An arginine at the end of a helix lay at the centre of this site, with a second arginine just before it and a short loop just after. The target was a helix-turn-helix domain-containing protein from Streptosporangiales, and the binder was an antibody Fv, numbered sequentially along each chain. All structures were predicted, and every effect described here rests on a computed assessment of the interface, not on measurement.

Target sequence: MSRRKENTMAIKPSPDPSSGFRLLRPEEAADRLGISRTKIYALLRRGEIRSVKIDGLRRISTTALEDYVADLERQVGAA

Starting antibody: VH: EVQLVESGGGLVKPGGSLRLSCAASGYTISKSSIHWVRQAPGKGLEWIGYILPSSGDTHYNEKFKTRFTISVDKAKNSAYLQMNSLRAEDTAVYYCTRTGTGKSGFAYWGQGTLVTVSS VL: DIQMTQSPSSLSASVGDRVTITCRASEDIDDELAWYQQKPGKVPKLLIYDADTLQTGVPSRFSGTGSGTDYTLTISSLQPEDVATYFCQQEYTDSFTFGQGTKLEIK

Computed backbone of the complex, before any changes:
Amino acid sequence: MSRRKENTMAIKPSPDPSSGFRLLRPEEAADRLGISRTKIYALLRRGEIRSVKIDGLRRISTTALEDYVADLERQVGAA
Amino acid sequence: EVQLVESGGGLVKPGGSLRLSCAASGYTISKSSIHWVRQAPGKGLEWIGYILPSSGDTHYNEKFKTRFTISVDKAKNSAYLQMNSLRAEDTAVYYCTRTGTGKSGFAYWGQGTLVTVSS
Amino acid sequence: DIQMTQSPSSLSASVGDRVTITCRASEDIDDELAWYQQKPGKVPKLLIYDADTLQTGVPSRFSGTGSGTDYTLTISSLQPEDVATYFCQQEYTDSFTFGQGTKLEIK
Repeated sequence: MSRRKENTMAIKPSPDPSSGFRLLRPEEAADRLGISRTKIYALLRRGEIRSVKIDGLRRISTTALEDYVADLERQVGAA
Repeated sequence: EVQLVESGGGLVKPGGSLRLSCAASGYTISKSSIHWVRQAPGKGLEWIGYILPSSGDTHYNEKFKTRFTISVDKAKNSAYLQMNSLRAEDTAVYYCTRTGTGKSGFAYWGQGTLVTVSS
Repeated sequence: DIQMTQSPSSLSASVGDRVTITCRASEDIDDELAWYQQKPGKVPKLLIYDADTLQTGVPSRFSGTGSGTDYTLTISSLQPEDVATYFCQQEYTDSFTFGQGTKLEIK
């Protein structure tokens, strides 16, 4: 289900990510975390970051990504 | 301490069914995937499948996909392996396992529970 | 599914020997490989993950190397307590395949 937008290529301001709910591809989530594609898939398989499947495609909500980062910050703070 | 404890093994006749339990303690089971691995007597390790407890998504070794089902009960902090249509070759010690937090590799193993399938 | 082939199937070595065990994946697994030790009568124990990272508490005589499809576990100086069966495992896909195992004995 990704045949929208990139084929129509209208120039519009991108939505502010903070203004709406978003579902990220694993690669997009990896970019935001600054980690490799291999590592984001490892996180998904370990269950360390929540995800959903939509038509067999794995997606990560921005909320799940934020919760993962918050969990990491708590682990550092507890040390 | 993170601990995993398997139970529910025993003697069952061919064609029978058995449900194994994996009780997790020292962490919330929804925080990590749970895997099942078995080892027939004198043989190697064989990966069965895993579940992502937060979503319930499962992945299986194709060898077992039609006969074995992994599930989770978050309220009991436990995972389960339902085994149906059992055969003699399913005789094995069954383990539940998980990775260490933030790491690859199965760092935590239960003690295993023996399933014997015999007439 | 990715097949993992270990060699040798078994070996005997003397205390103090350098021991190597190899693991070959049927396709590139991008260093997503773990090594396990299983002593007789015991549950498996993680030795190495991510191909070369030593698990906490594992003696430094154990090391992992390799990339792509070819990986090696090395014991730099074999000790009596290293009698065990050793397994590799890929974690690159959703199938988490183990190798067949390598049984190590002391002469």

In the starting model, heavy-chain Ser33, Thr99, Lys103 and Ser104 surrounded that central residue, target Arg46, while light-chain Tyr92 and Phe96 met its neighbour Arg45. Light-chain Asp30, Glu32 and Asp50 faced target Thr38 and Lys39. Heavy-chain Asp57 and Lys31 formed salt bridges with target Arg58 and Asp71, respectively.

The first mutant combined heavy-chain T99D with light-chain E91L and was predicted to be very harmful. Heavy-chain Thr99, in CDR-H3, had packed against target Arg46, and light-chain Glu91, in CDR-L3, had grazed Arg45. The mutant could not be placed reliably on the target. An aspartate near an arginine might seem attractive, but burying a charge is costly unless its partner is well aligned. Either replacement could have been responsible, and neither was kept.

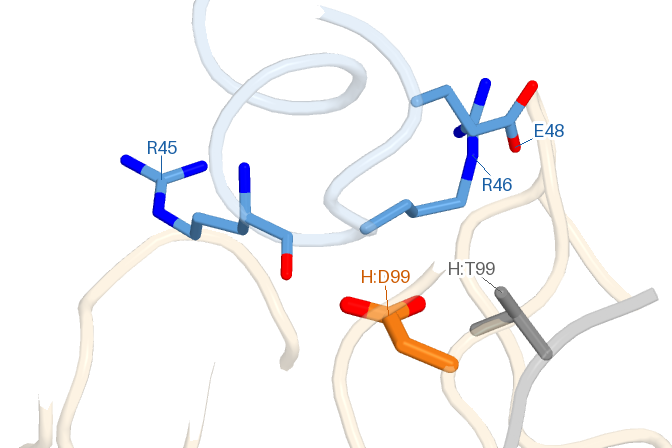
Heavy-chain T99D overlaid on the earlier pose near target Arg45, Arg46 and Glu48, with the old side chain gray, the new one orange and target residues blue. Here and below, any dashes link polar atoms that lie close in one sampled model; the discussion ignores those that don't recur across predictions.

With heavy-chain S30L and S54Y, the modelled interaction got stronger. In CDR-H2, Ser54 had only brushed target Arg50, whereas the tyrosine packed against it and hydrogen-bonded to the backbone of target Ser51. An aromatic ring offers a broad face to an arginine, and its hydroxyl extends its polar reach. Leu30, in CDR-H1, stayed as marginal to target Gly47 as the serine had been. The tyrosine was thus the likelier contributor, although it was not tested alone. This mutant became the current lead.

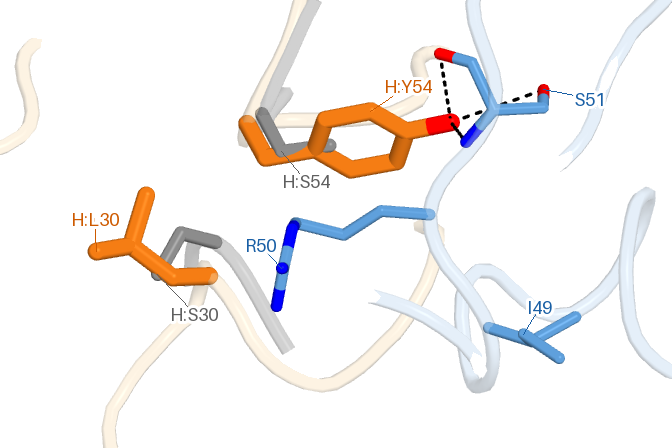
Heavy-chain S54Y and S30L, shown with target Ile49, Arg50 and Ser51.

Heavy-chain D57N together with light-chain E91D was computed to be strongly unfavorable, and gave no trustworthy complex. Asparagine lacks the charge with which Asp57, in CDR-H2, had paired with target Arg58. The light-chain replacement shortened an acid at the fringe of target Arg45. Loss of the salt bridge was a plausible cause, but the effects could not be separated. The current lead was retained.

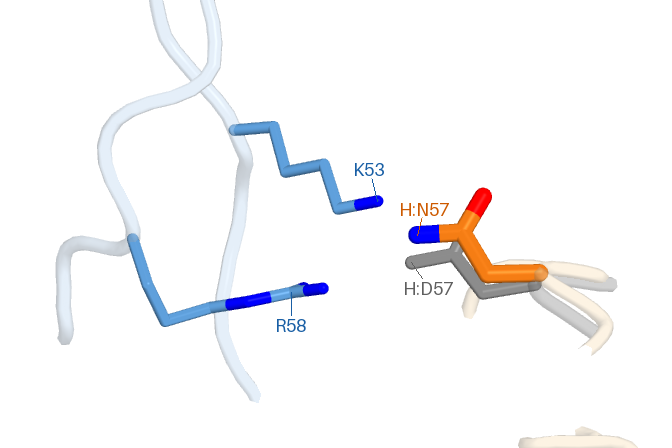
Heavy-chain D57N superimposed on the earlier pose beside target Lys53 and Arg58.

Pairing heavy-chain D57M with T99D made the modelled interaction much weaker. Methionine could not form a salt bridge with target Arg58, and aspartate again displaced the threonine lying against target Arg46. The binding mode became uncertain, and the pair was dropped. Both positions had now featured repeatedly in large losses, though never singly.

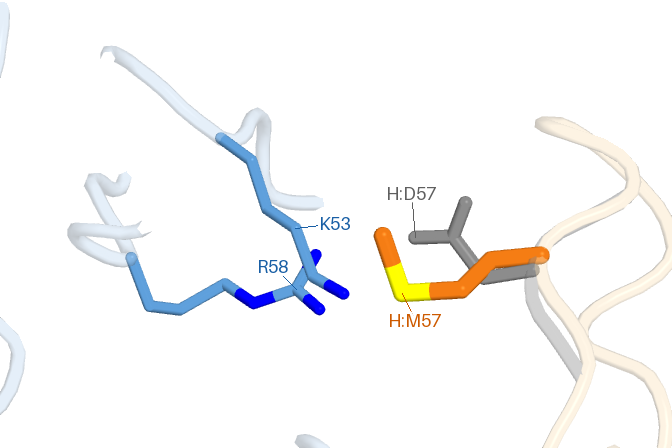
Heavy-chain D57M laid onto the earlier pose next to target Lys53 and Arg58.

The combination of heavy-chain Y54D and light-chain D30K was predicted to be harmful. Asp54 still lay against target Arg50 and gained a salt bridge to it, but lacked the tyrosine's hydrogen bond to Ser51. In CDR-L1, Lys30 scarcely reached target Thr38, where the aspartate had both packed and hydrogen-bonded. The bond from heavy-chain Ser104 to target Arg46 also disappeared. The new ion pair apparently did not repay these combined changes, and the current lead stood.

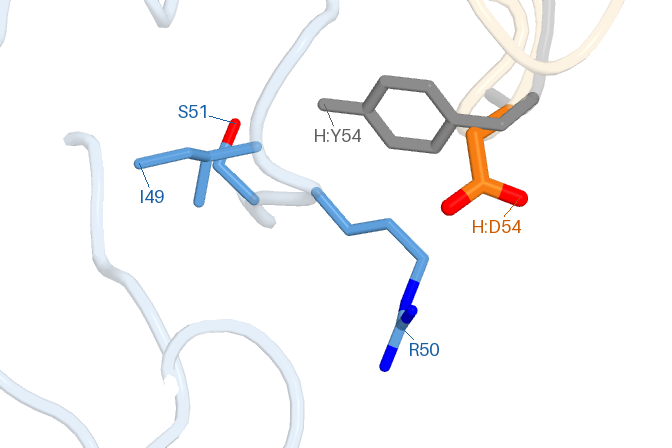
Heavy-chain Y54D with target Ile49, Arg50 and Ser51.

Heavy-chain S104I, made alone, was computed to be highly unfavorable. This CDR-H3 serine had hydrogen-bonded to target Arg46, and with isoleucine no dependable pose emerged. A bulky, branched side chain probably did not fit so close to the arginine. Serine was kept.

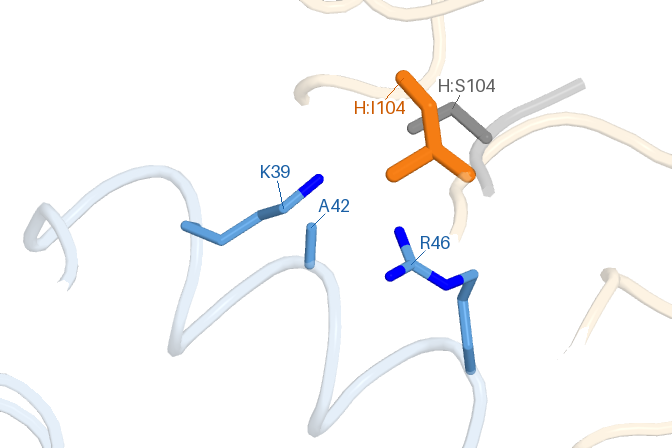
Heavy-chain S104I near target Lys39, Ala42 and Arg46.

After heavy-chain Y50E, the modelled interaction was far weaker. The CDR-H2 tyrosine had rested against target Arg45, and the glutamate mutant had no well-defined placement. Despite its complementary charge, glutamate evidently could not substitute for the ring, which may also have supported the surrounding loops. The replacement was discarded.

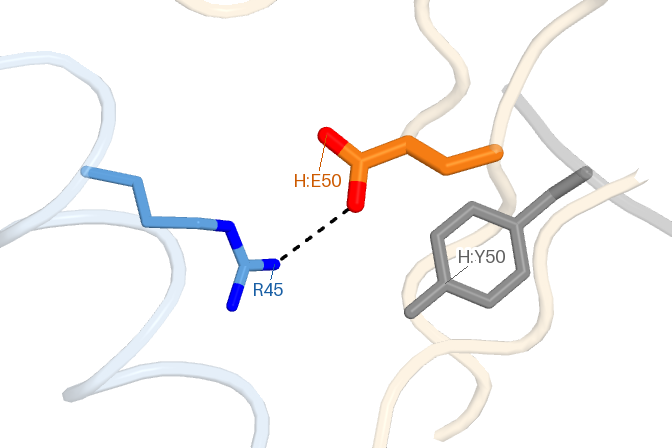
Heavy-chain Y50E beside target Arg45.

Heavy-chain D57E was predicted to be helpful. Glutamate preserved the salt bridge to Arg58, on a target strand, so the type of contact did not change. Its extra methylene may have let the carboxylate approach at a better distance or angle. This was consistent with the losses seen in mutants lacking an acid here, and Glu57 joined the current lead.

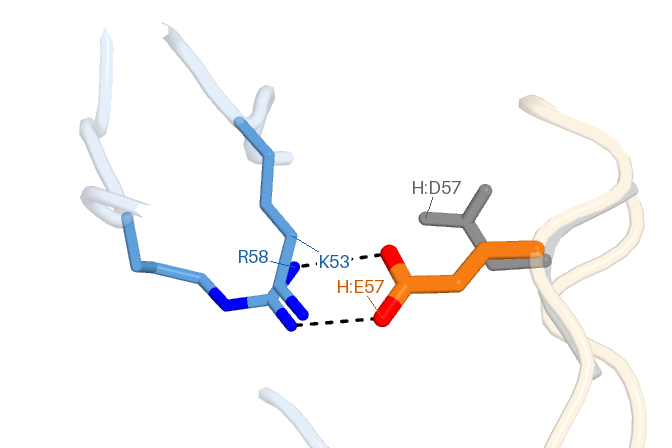
Heavy-chain D57E with target Lys53 and Arg58.

A mutant carrying heavy-chain Y54R and G102R was computed to be very unfavorable. Tyr54 had packed on target Arg50 and bonded to both the backbone and side chain of Ser51, while the backbone of Gly102, in CDR-H3, had bonded to target Glu48. The mutant's position on the target was unresolved. Charge repulsion from Arg50, crowding at the former glycine, or both could have explained this. Neither arginine was carried forward.

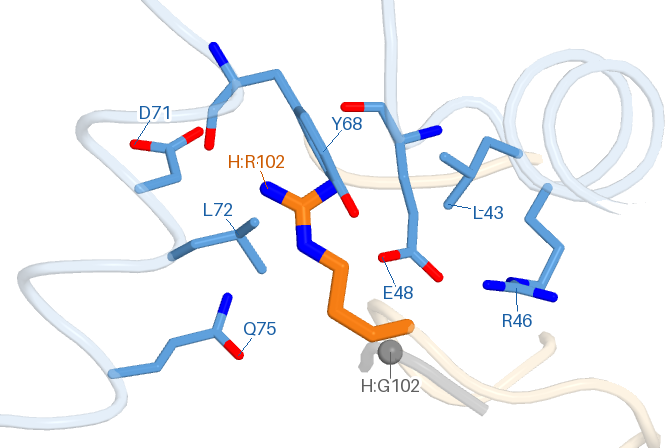
Heavy-chain G102R overlaid on the earlier pose, with nearby target residues including Arg46, Glu48, Asp71 and Gln75.

Light-chain D30Y and Y92V together were predicted to be severely harmful. Both original residues had packed against target Thr38. Asp30 had also hydrogen-bonded to it, and the backbone of Tyr92, in CDR-L3, had bonded to target Arg45. No credible complex was obtained, perhaps because enlarging one neighbour and shrinking the other spoiled the fit around the threonine. The current lead was unchanged.

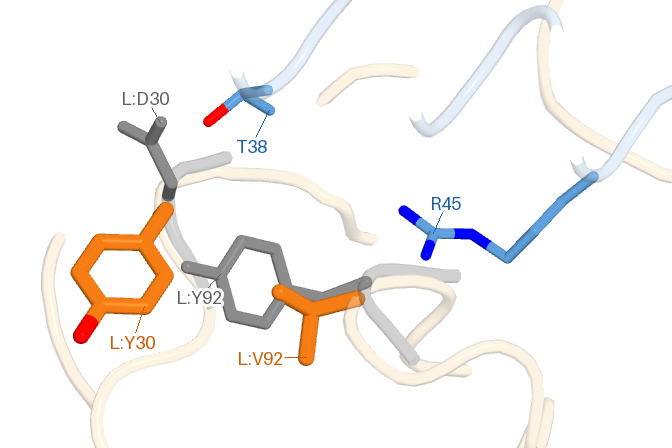
Light-chain Y92V and D30Y superimposed on the earlier pose with target Thr38 and Arg45.

Heavy-chain S32R strengthened the modelled interaction. The CDR-H1 serine had only skimmed target Arg46 and Gly47. Arginine reached Glu48 in the target loop, packing against it and forming a salt bridge. A long, positive side chain thus appeared to suit this acidic spot in a mostly basic site, and it entered the current lead.

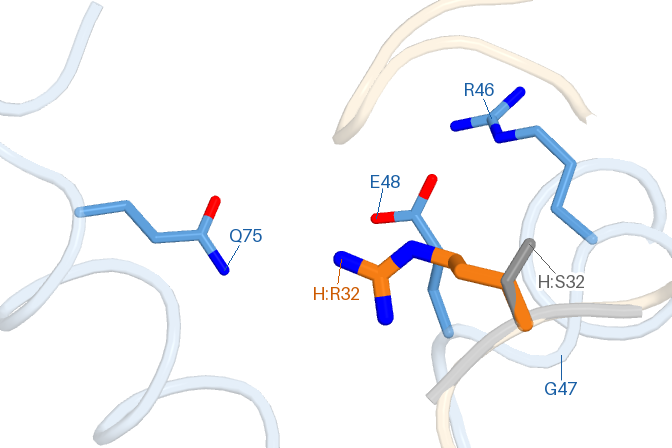
Heavy-chain S32R among target Arg46, Gly47, Glu48 and Gln75.

Heavy-chain P53T with S104G was computed to be favorable. Neither proline nor threonine at position 53, in CDR-H2, touched the target consistently. Gly104 gave up the serine's hydrogen bond and only grazed target Arg46, while heavy-chain Leu52 came to pack on target Arg45. The contacts at the replaced positions did not explain the gain, which may have come from the loops settling differently. Taken with the isoleucine mutant, this suggested that small size mattered more than a hydroxyl at position 104. Both replacements were adopted.

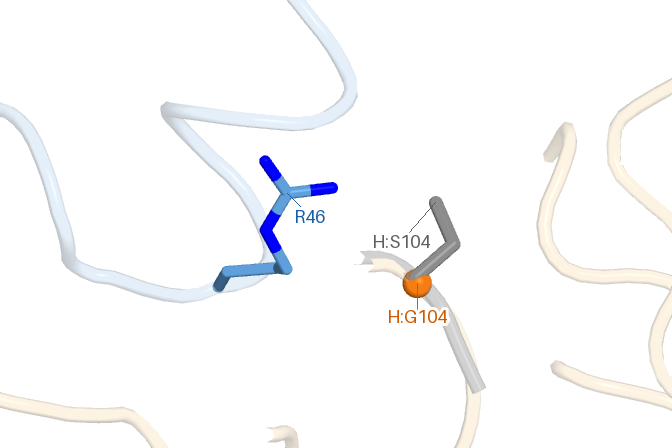
Heavy-chain S104G next to target Arg46.

Heavy-chain L30S plus light-chain T93D was predicted to be harmless but brought no clear gain. Heavy-chain position 30 had no persistent target contact with either side chain. In CDR-L3, Asp93 remained as peripheral to target Arg45 as the threonine, forming no salt bridge. The current lead was kept.

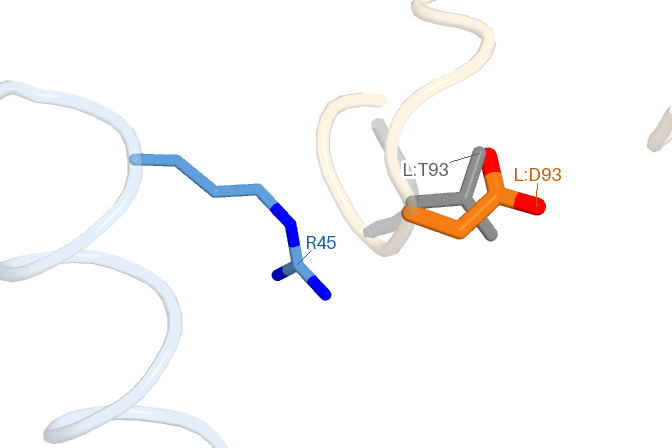
Light-chain T93D beside target Arg45.

Light-chain Y92F left the modelled interaction essentially unchanged. Phenylalanine retained both the packing on target Thr38 and the backbone hydrogen bond to target Arg45, suggesting that the hydroxyl was dispensable. Tyrosine stayed in the current lead.

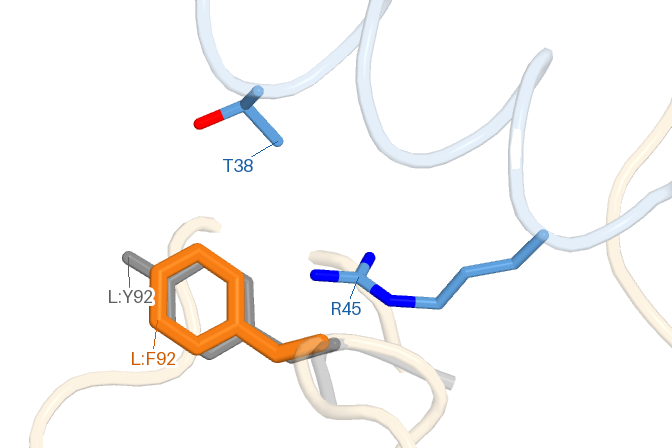
Light-chain Y92F with target Thr38 and Arg45.

Heavy-chain S33R with G102I was computed to be strongly unfavorable. Ser33, in CDR-H1, had nestled against target Arg46 and hydrogen-bonded to the backbone from Arg45 through Gly47, while Gly102 had bonded to target Glu48. The mutant lacked a reliable pose. Both replacements added bulk where the main chains approached closely, so crowding was a likely cause, though neither could be singled out. Both were rejected.

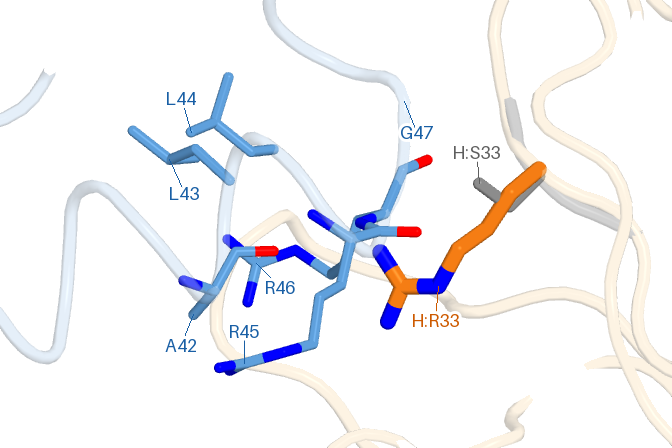
Heavy-chain S33R laid onto the earlier pose beside target Ala42 and Leu43 through Gly47.

The best design overall carried heavy-chain S30L, S32R, P53T, S54Y, D57E and S104G, with the light chain unaltered. Its predicted interaction was far stronger than that of the starting antibody, and its interface was modelled with confidence. In this model, heavy-chain Glu57 paired with target Lys53 as well as Arg58, and light-chain Asp94 formed a salt bridge with target Arg45.

Final antibody: VH: EVQLVESGGGLVKPGGSLRLSCAASGYTILKRSIHWVRQAPGKGLEWIGYILTYSGETHYNEKFKTRFTISVDKAKNSAYLQMNSLRAEDTAVYYCTRTGTGKGGFAYWGQGTLVTVSS VL: DIQMTQSPSSLSASVGDRVTITCRASEDIDDELAWYQQKPGKVPKLLIYDADTLQTGVPSRFSGTGSGTDYTLTISSLQPEDVATYFCQQEYTDSFTFGQGTKLEIK

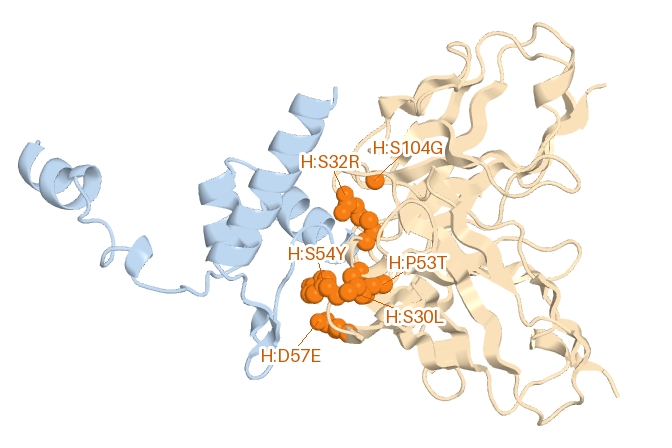
The whole final complex, with the target pale blue, the binder pale orange and side chains that differ from the start as orange spheres.

Overall, the predictions favored a close fit around target Arg45 and Arg46. On the Arg46 side, this meant small residues at heavy-chain positions 33, 102 and 104, with Thr99 retained. Against Arg45, it meant the aromatic and hydrophobic surfaces of heavy-chain Tyr50 and Leu52 and light-chain Phe96. Further out, the preferred heavy-chain residues were Arg32 for target Glu48, Tyr54 for target Arg50 and Ser51, and Glu57 for target Lys53 and Arg58. The light chain met target Thr38 with Asp30 and an aromatic ring at position 92, and target Lys39 with the acids Glu32 and Asp50. The predictions argued against bulk near target Arg46, against removing the acid facing Arg58, and against trading packing residues for acids simply because the site was basic, although several of these cautions rested only on paired replacements.